A patch of protein that mixes acidic side chains with exposed hydrophobic ones poses an awkward chemical problem. A binder has to cover the greasy groups while leaving each nearby charge with either water or a polar partner. The site considered here, on a PIN domain-containing protein from the DPANN group, was of this kind, with glutamates scattered among leucines and phenylalanines on helices, loops and a strand. The binder was a nanobody of 113 residues.

Target sequence: MTSYYVDTCIYLNLWKKEVDESGNKLWESAKNFFEKAENEEAIIYYSGFLLKELIFLLTTEEYLQKKELFDSSLNFKKTILSKEEYELAKSISKANKQLSFYDVIHILLAKKTNSILVTRDRILIQLSKDYSVEARKPEDL

Starting nanobody: QVQLQESGGGLVQAGGSLRLSCAASGNTSRVNILGWYRQAPGKEREFVAAINRSGDTKYADSVKGRFTISRDNAKNTVYLQMNSLKPEDTAVYYCASSLFLYWGQGTQVTVSS

All structures and binding effects described here came from computation, and none from measurement. Residues were numbered sequentially along each chain, without an antibody numbering scheme. Every substitution was made in the binder, and each trial was built on and compared with the reference, meaning the best design up to that point.

Trial 1 made the substitution I33Q in CDR1, and predicted affinity was higher. The binder's Ile33 had rested against the target's Glu38, Leu74 and Asn75, with a backbone hydrogen bond to Glu38. Glutamine kept that bond and the packing against Glu38 and Leu74, and added hydrogen bonds to the backbone of the target's Ser72 and Leu74. An amide can satisfy exposed peptide groups as a hydrocarbon cannot, which probably explained the gain. Gln33 entered the reference.

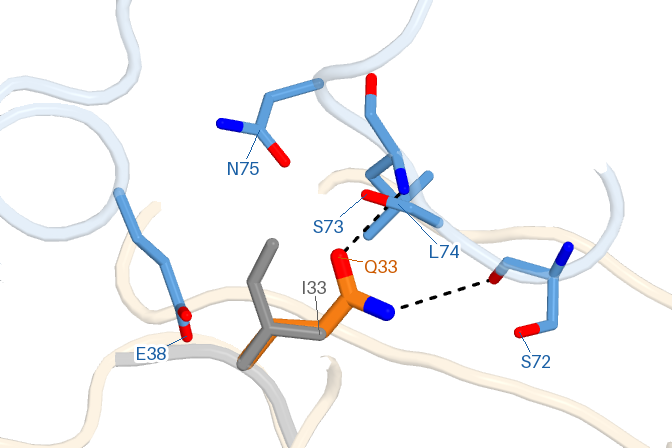
I33Q beside the target's Glu38, Ser72, Ser73, Leu74 and Asn75, with the old side chain gray, the new one orange and target residues blue. Throughout, dashed lines are the polar contacts of just the one model drawn; the text goes by what most predictions agree on, which may be fewer bonds.

Trial 2, R53K/S54D in CDR2, was predicted to weaken binding. Position 53 had little contact with the target as either arginine or lysine. The binder's Ser54, however, had hydrogen-bonded to the target's Glu41, and aspartate gave up that bonding while placing one carboxylate near another. Charge repulsion was the likely cost, although the two changes were tested together.

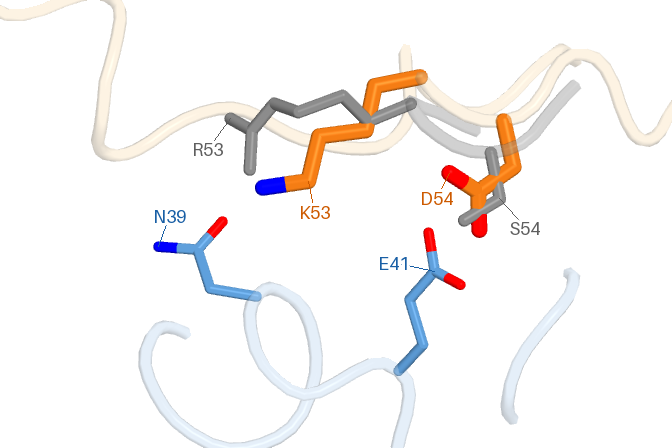
S54D and R53K with the target's Asn39 and Glu41.

In trial 3, V31S/F100Y/Y102M, the modelled interaction got much weaker. The binder's Phe100 in CDR3 had lain against the target's Glu68 and Leu69, whereas its Val31 and Tyr102 had only grazed the surface. The variant could not be placed on the target with confidence, so there were no dependable new contacts from which to assign a cause.

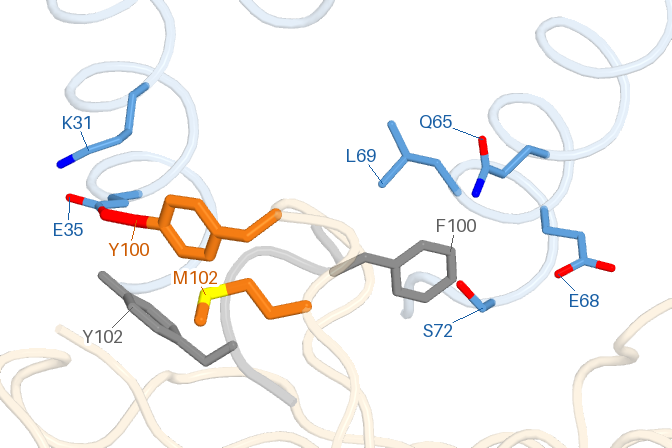
F100Y and Y102M with the target's Lys31, Glu35, Gln65, Glu68, Leu69 and Ser72.

Trial 4 combined N32V/N52I/S54G and was strongly disfavored by the calculation. The binder's Asn32 and Ser54 had both hydrogen-bonded to the target's Glu41, and its Asn52 had touched the target's Leu74. No reliable binding mode emerged for the variant. Valine and glycine lack side-chain donors, so stripping partners from the glutamate was a plausible, unproven explanation.

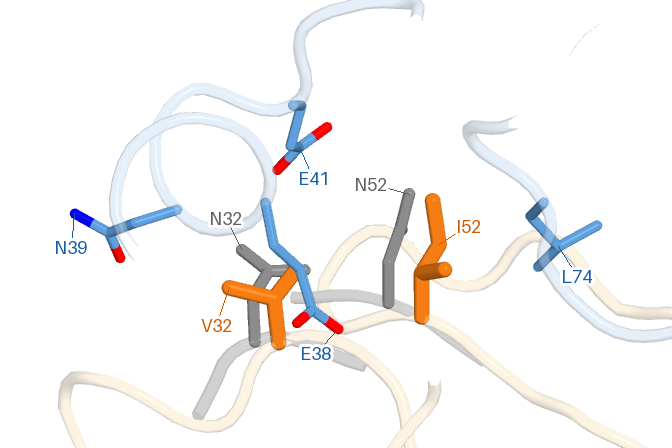
N32V and N52I with the target's Glu38, Asn39, Glu41 and Leu74.

With Q33W/D56Y in trial 5, predicted affinity was far lower. Tryptophan replaced the amide that had bonded to the target's backbone, and tyrosine replaced a CDR2 aspartate lying near the target's Glu41 and Leu74. The position of the binder became uncertain. The large rings may have crowded this region, but neither was tested alone.

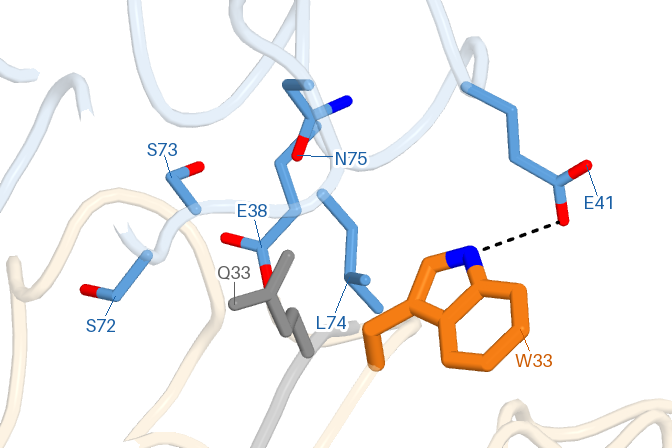
Q33W with the target's Glu38, Glu41, Ser72, Ser73, Leu74 and Asn75.

Trial 6, R30K/D56H, left predicted affinity about the same. In CDR1, Arg30 had formed a salt bridge with the target's Glu35 and a hydrogen bond with the target's Asn32, while sitting close to the like charge of the target's Lys31. Lysine lost both bonds and kept the like charge. Histidine at binder position 56 removed an acid from beside the target's Glu41 but made little contact. The effects may have cancelled, or each may have been small.

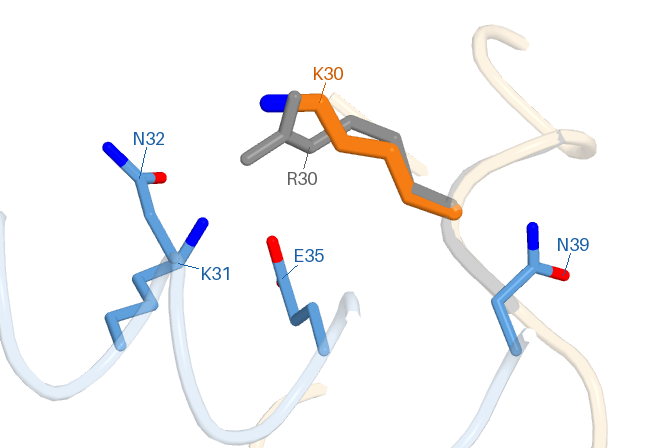
R30K with the target's Lys31, Asn32, Glu35 and Asn39.

Trial 7 tested R30N alone, and the modelled interaction was essentially unchanged. Asparagine still leaned against the target's Glu35, without the salt bridge, the hydrogen bond to the target's Asn32 or the charge near its Lys31. This suggested that arginine had offered little net benefit, as can happen when an exposed ion pair competes with water and has a repelling neighbor.

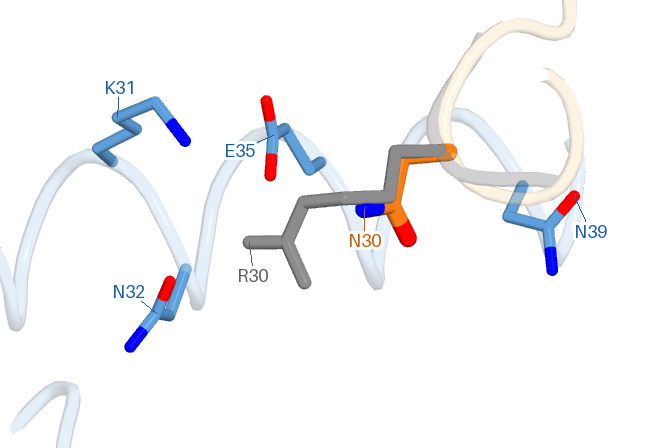
R30N with the target's Lys31, Asn32, Glu35 and Asn39.

The substitution in trial 8, Q33E, was expected to reduce affinity. Glutamate has nearly the shape of glutamine, and it kept similar packing and a hydrogen bond to the backbone of the target's Leu74, while trading the bond to the Ser72 backbone for one to Ser73. The loss therefore seemed to come from charge, since a carboxylate now sat against the target's Glu38 and would be costly to shield from water.

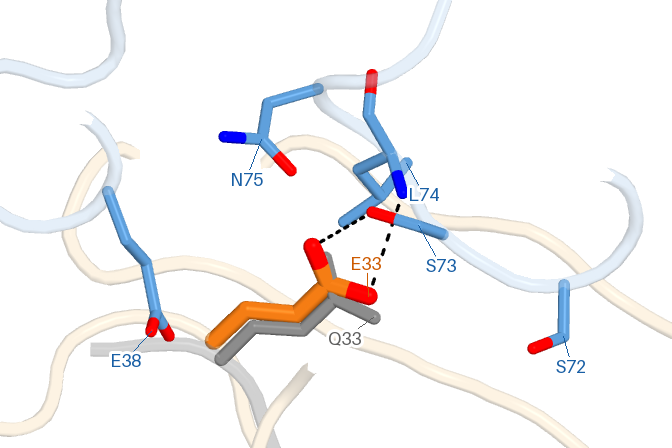
Q33E with the target's Glu38, Ser72, Ser73, Leu74 and Asn75.

Trial 9 introduced A50V/N52R in CDR2 and was predicted to strengthen binding. Valine settled against the target's Leu74, which alanine had scarcely reached. Arginine kept asparagine's contact with that leucine, hydrogen-bonded to its backbone and formed a salt bridge with the target's Glu41. A long hydrocarbon stem with a positive tip suited a leucine next to an acid, though the credit could not be divided between the substitutions. Nearby, the binder's Gln33 gained a hydrogen bond to the target's Asn75 and lost those to Glu38 and Ser72. Both substitutions were carried forward.

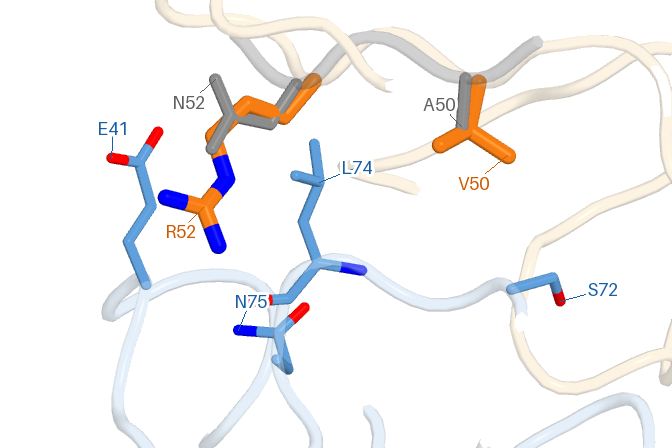
N52R and A50V with the target's Glu41, Ser72, Leu74 and Asn75.

Trial 10 made R53K by itself, with no appreciable change in predicted affinity. In this reference the binder's Arg53 had hydrogen-bonded to the target's Asn39, while lysine found no lasting partner. That bond was apparently dispensable. The result also pointed to S54D as the likelier culprit in trial 2, although the reference had since changed.

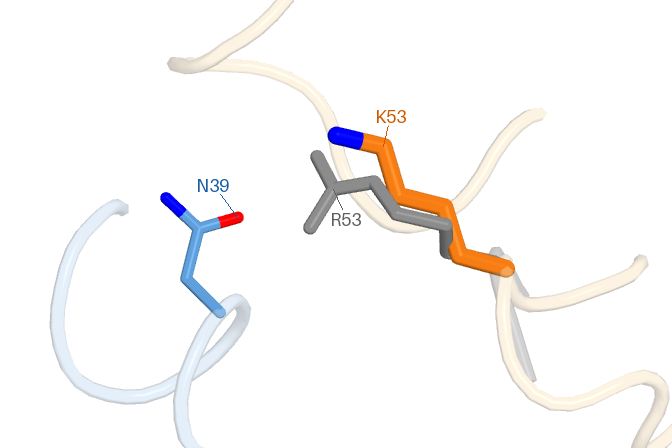
R53K with the target's Asn39.

Trial 11, R52N/D56N/F100G, was disfavored by the calculation. Returning binder position 52 to asparagine removed the salt bridge to the target's Glu41 and the bond to its Leu74 backbone. Glycine at position 100 gave up nearly all contact with the target's Glu68 and Leu69. Any relief from neutralizing the binder's Asp56 evidently did not cover these losses.

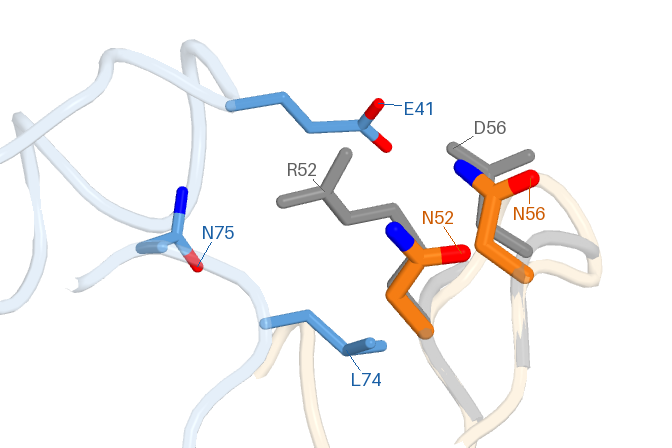
R52N and D56N with the target's Glu41, Leu74 and Asn75.

For V50I/D56Y/F100L, in trial 12, predicted affinity was much lower. The local contacts did not explain this, because the binder's Ile50 and Tyr56 both met the target's Leu74, and its Leu100 kept phenylalanine's partners. Elsewhere, hydrogen bonds from the binder's Ser29 to the target's Asn39 and from its Ser54 to the target's Glu41 disappeared, hinting that the fit had shifted.

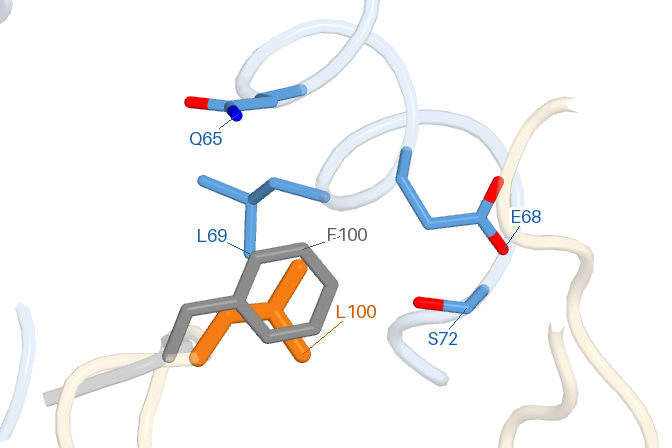
F100L with the target's Gln65, Glu68, Leu69 and Ser72.

Trial 13, Q33I/R52N/D56S, was expected to reduce affinity sharply. It restored two starting residues, so the binder still touched the target's Leu74 but lost the bonds from positions 33 and 52 to that residue's backbone, along with the bond to Asn75 and the salt bridge to Glu41. The binder's Ser56 offered almost no contact. Covering the leucine appeared to be worth much less when the polar groups around it went unmatched.

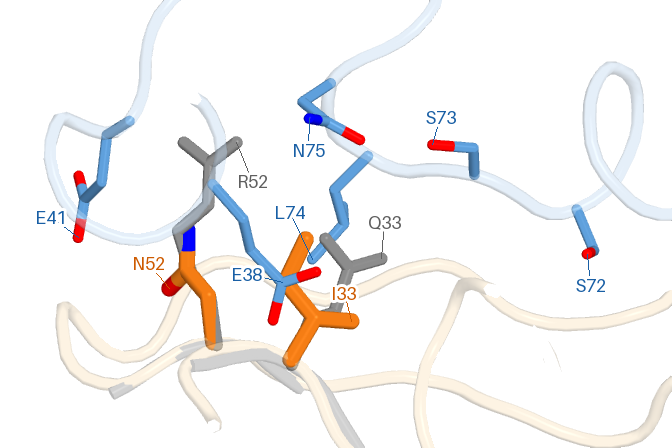
Q33I and R52N with the target's Glu38, Glu41, Ser72, Ser73, Leu74 and Asn75.

Trial 14 changed CDR3 with S98R/F100Y/Y102F, and the modelled interaction got far weaker. The binder's Ser98 had hydrogen-bonded to the target's Glu38, but arginine only brushed the surface and formed no salt bridge. Tyrosine at 100 held no stable contact, and phenylalanine at 102 lacked the hydroxyl for bonding to the target's Lys31 and Glu35. A positive charge near acids evidently did not guarantee pairing.

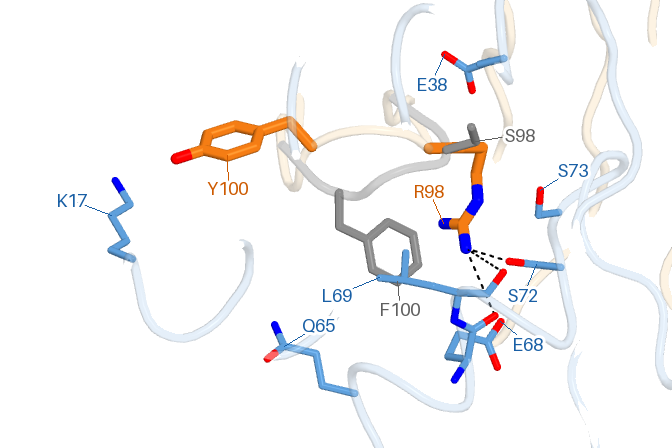
S98R and F100Y with the target's Lys17, Glu38, Gln65, Glu68, Leu69, Ser72 and Ser73.

In trial 15, R53W/Y102R was predicted to weaken binding greatly. Neither new side chain engaged the target consistently, so the hydrogen bonds from binder position 53 to the target's Asn39, and from 102 to its Lys31 and Glu35, were lost. The binder's Leu99 and Leu101 also left the target's Glu35. Since the Asn39 bond had been expendable in trial 10, tryptophan's bulk or the disturbance of CDR3 seemed more likely causes.

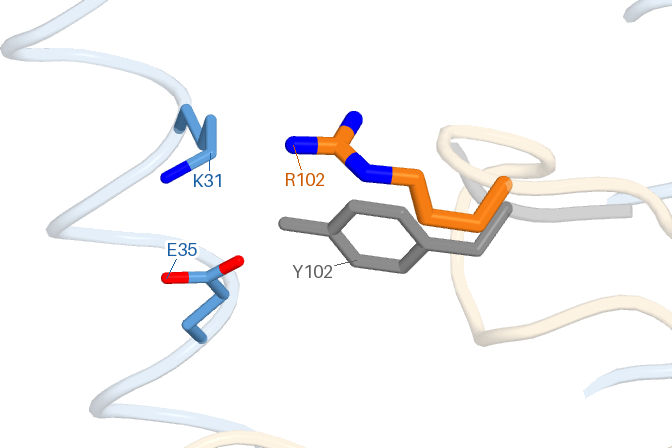
Y102R with the target's Lys31 and Glu35.

Trial 16, Q33H/D56T/L99V, was heavily disfavored by the calculation. Besides altering the binder's Asp56, it replaced the amide bonded to the target's Leu74 and Asn75 and shortened the CDR3 leucine that had reached the target's Phe34 and Phe76. Either loss could have mattered, but the predicted complex was too uncertain to tell.

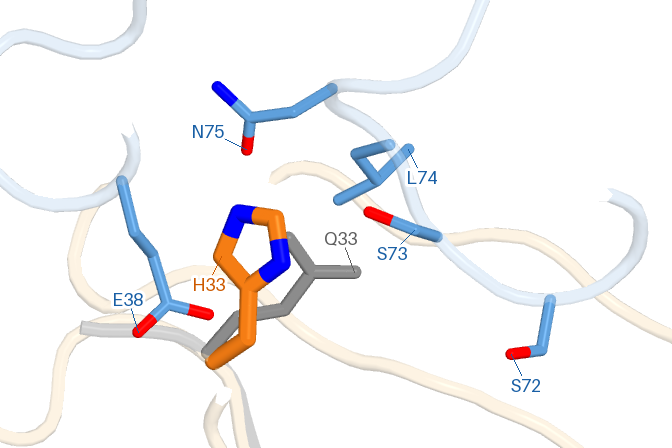
Q33H with the target's Glu38, Ser72, Ser73, Leu74 and Asn75.

Trial 17, R30S/V31L/L101G, was expected to enhance affinity. The binder's Ser30 hydrogen-bonded to both Lys31 and Glu35 of the target, replacing arginine's mixture of attraction and repulsion with a hydroxyl able to donate and accept. The binder's Ser29 also gained a bond to that glutamate. Neither Leu31 nor Gly101 of the binder made steady contact, although Leu101 had lain against the target's Leu14, Lys31 and Glu35. Glycine may have let CDR3 resettle, but no substitution was isolated. All three were kept.

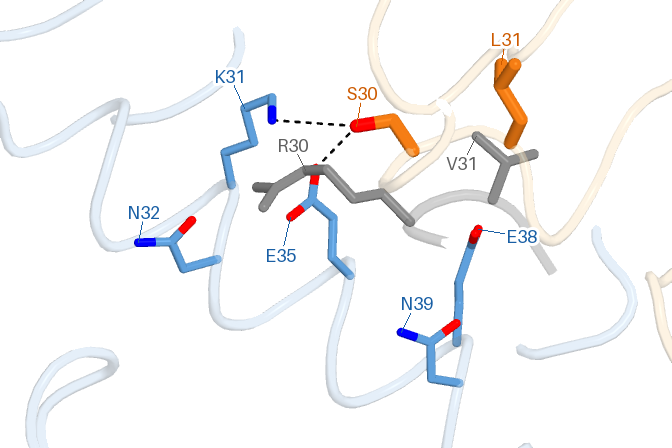
R30S and V31L with the target's Lys31, Asn32, Glu35, Glu38 and Asn39.

This design was the best overall, carrying R30S/V31L/I33Q/A50V/N52R/L101G. Its predicted affinity was far higher than that of the starting nanobody, and its interface was modelled with confidence.

Final nanobody: QVQLQESGGGLVQAGGSLRLSCAASGNTSSLNQLGWYRQAPGKEREFVAVIRRSGDTKYADSVKGRFTISRDNAKNTVYLQMNSLKPEDTAVYYCASSLFGYWGQGTQVTVSS

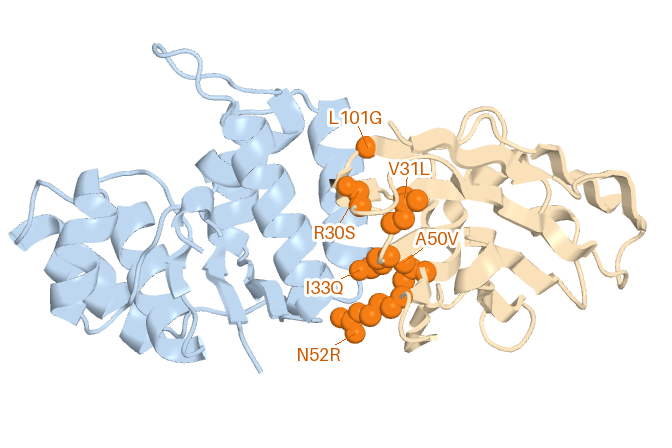
The whole final complex, with the target pale blue, the binder pale orange and side chains that differ from the start as orange spheres.

The predictions favored a binder that covered the target's Leu74 while pairing with the polar groups around it. That meant a neutral amide at binder position 33, valine at 50, and arginine at 52 reaching the target's Glu41, supported by the hydroxyl of the binder's Ser54. The binder's Phe47 and Lys58, which were never varied, lay against the target's Ser72.

On the target's helices, the favored design placed small hydroxyls at binder positions 29 and 30, facing the target's Glu35 and Lys31. Hydrophobic CDR3 side chains completed the interface, with the binder's Leu99 among the target's Leu14, Phe34, Leu69 and Phe76, and its Phe100 now against the target's Lys31, Phe34, Glu35 and Glu38.

The calculation disfavored an acid at binder position 33, probably also one at 54, and combinations that removed hydrogen-bonding partners of the target's Glu41. Tryptophan at 33 or 53, tyrosine at 56 and replacements of Phe100 appeared only in disfavored combinations, which made them uncertain things to avoid. Across the site, the predictions favored close hydrophobic packing with well-placed polar partners over added bulk or charge alone.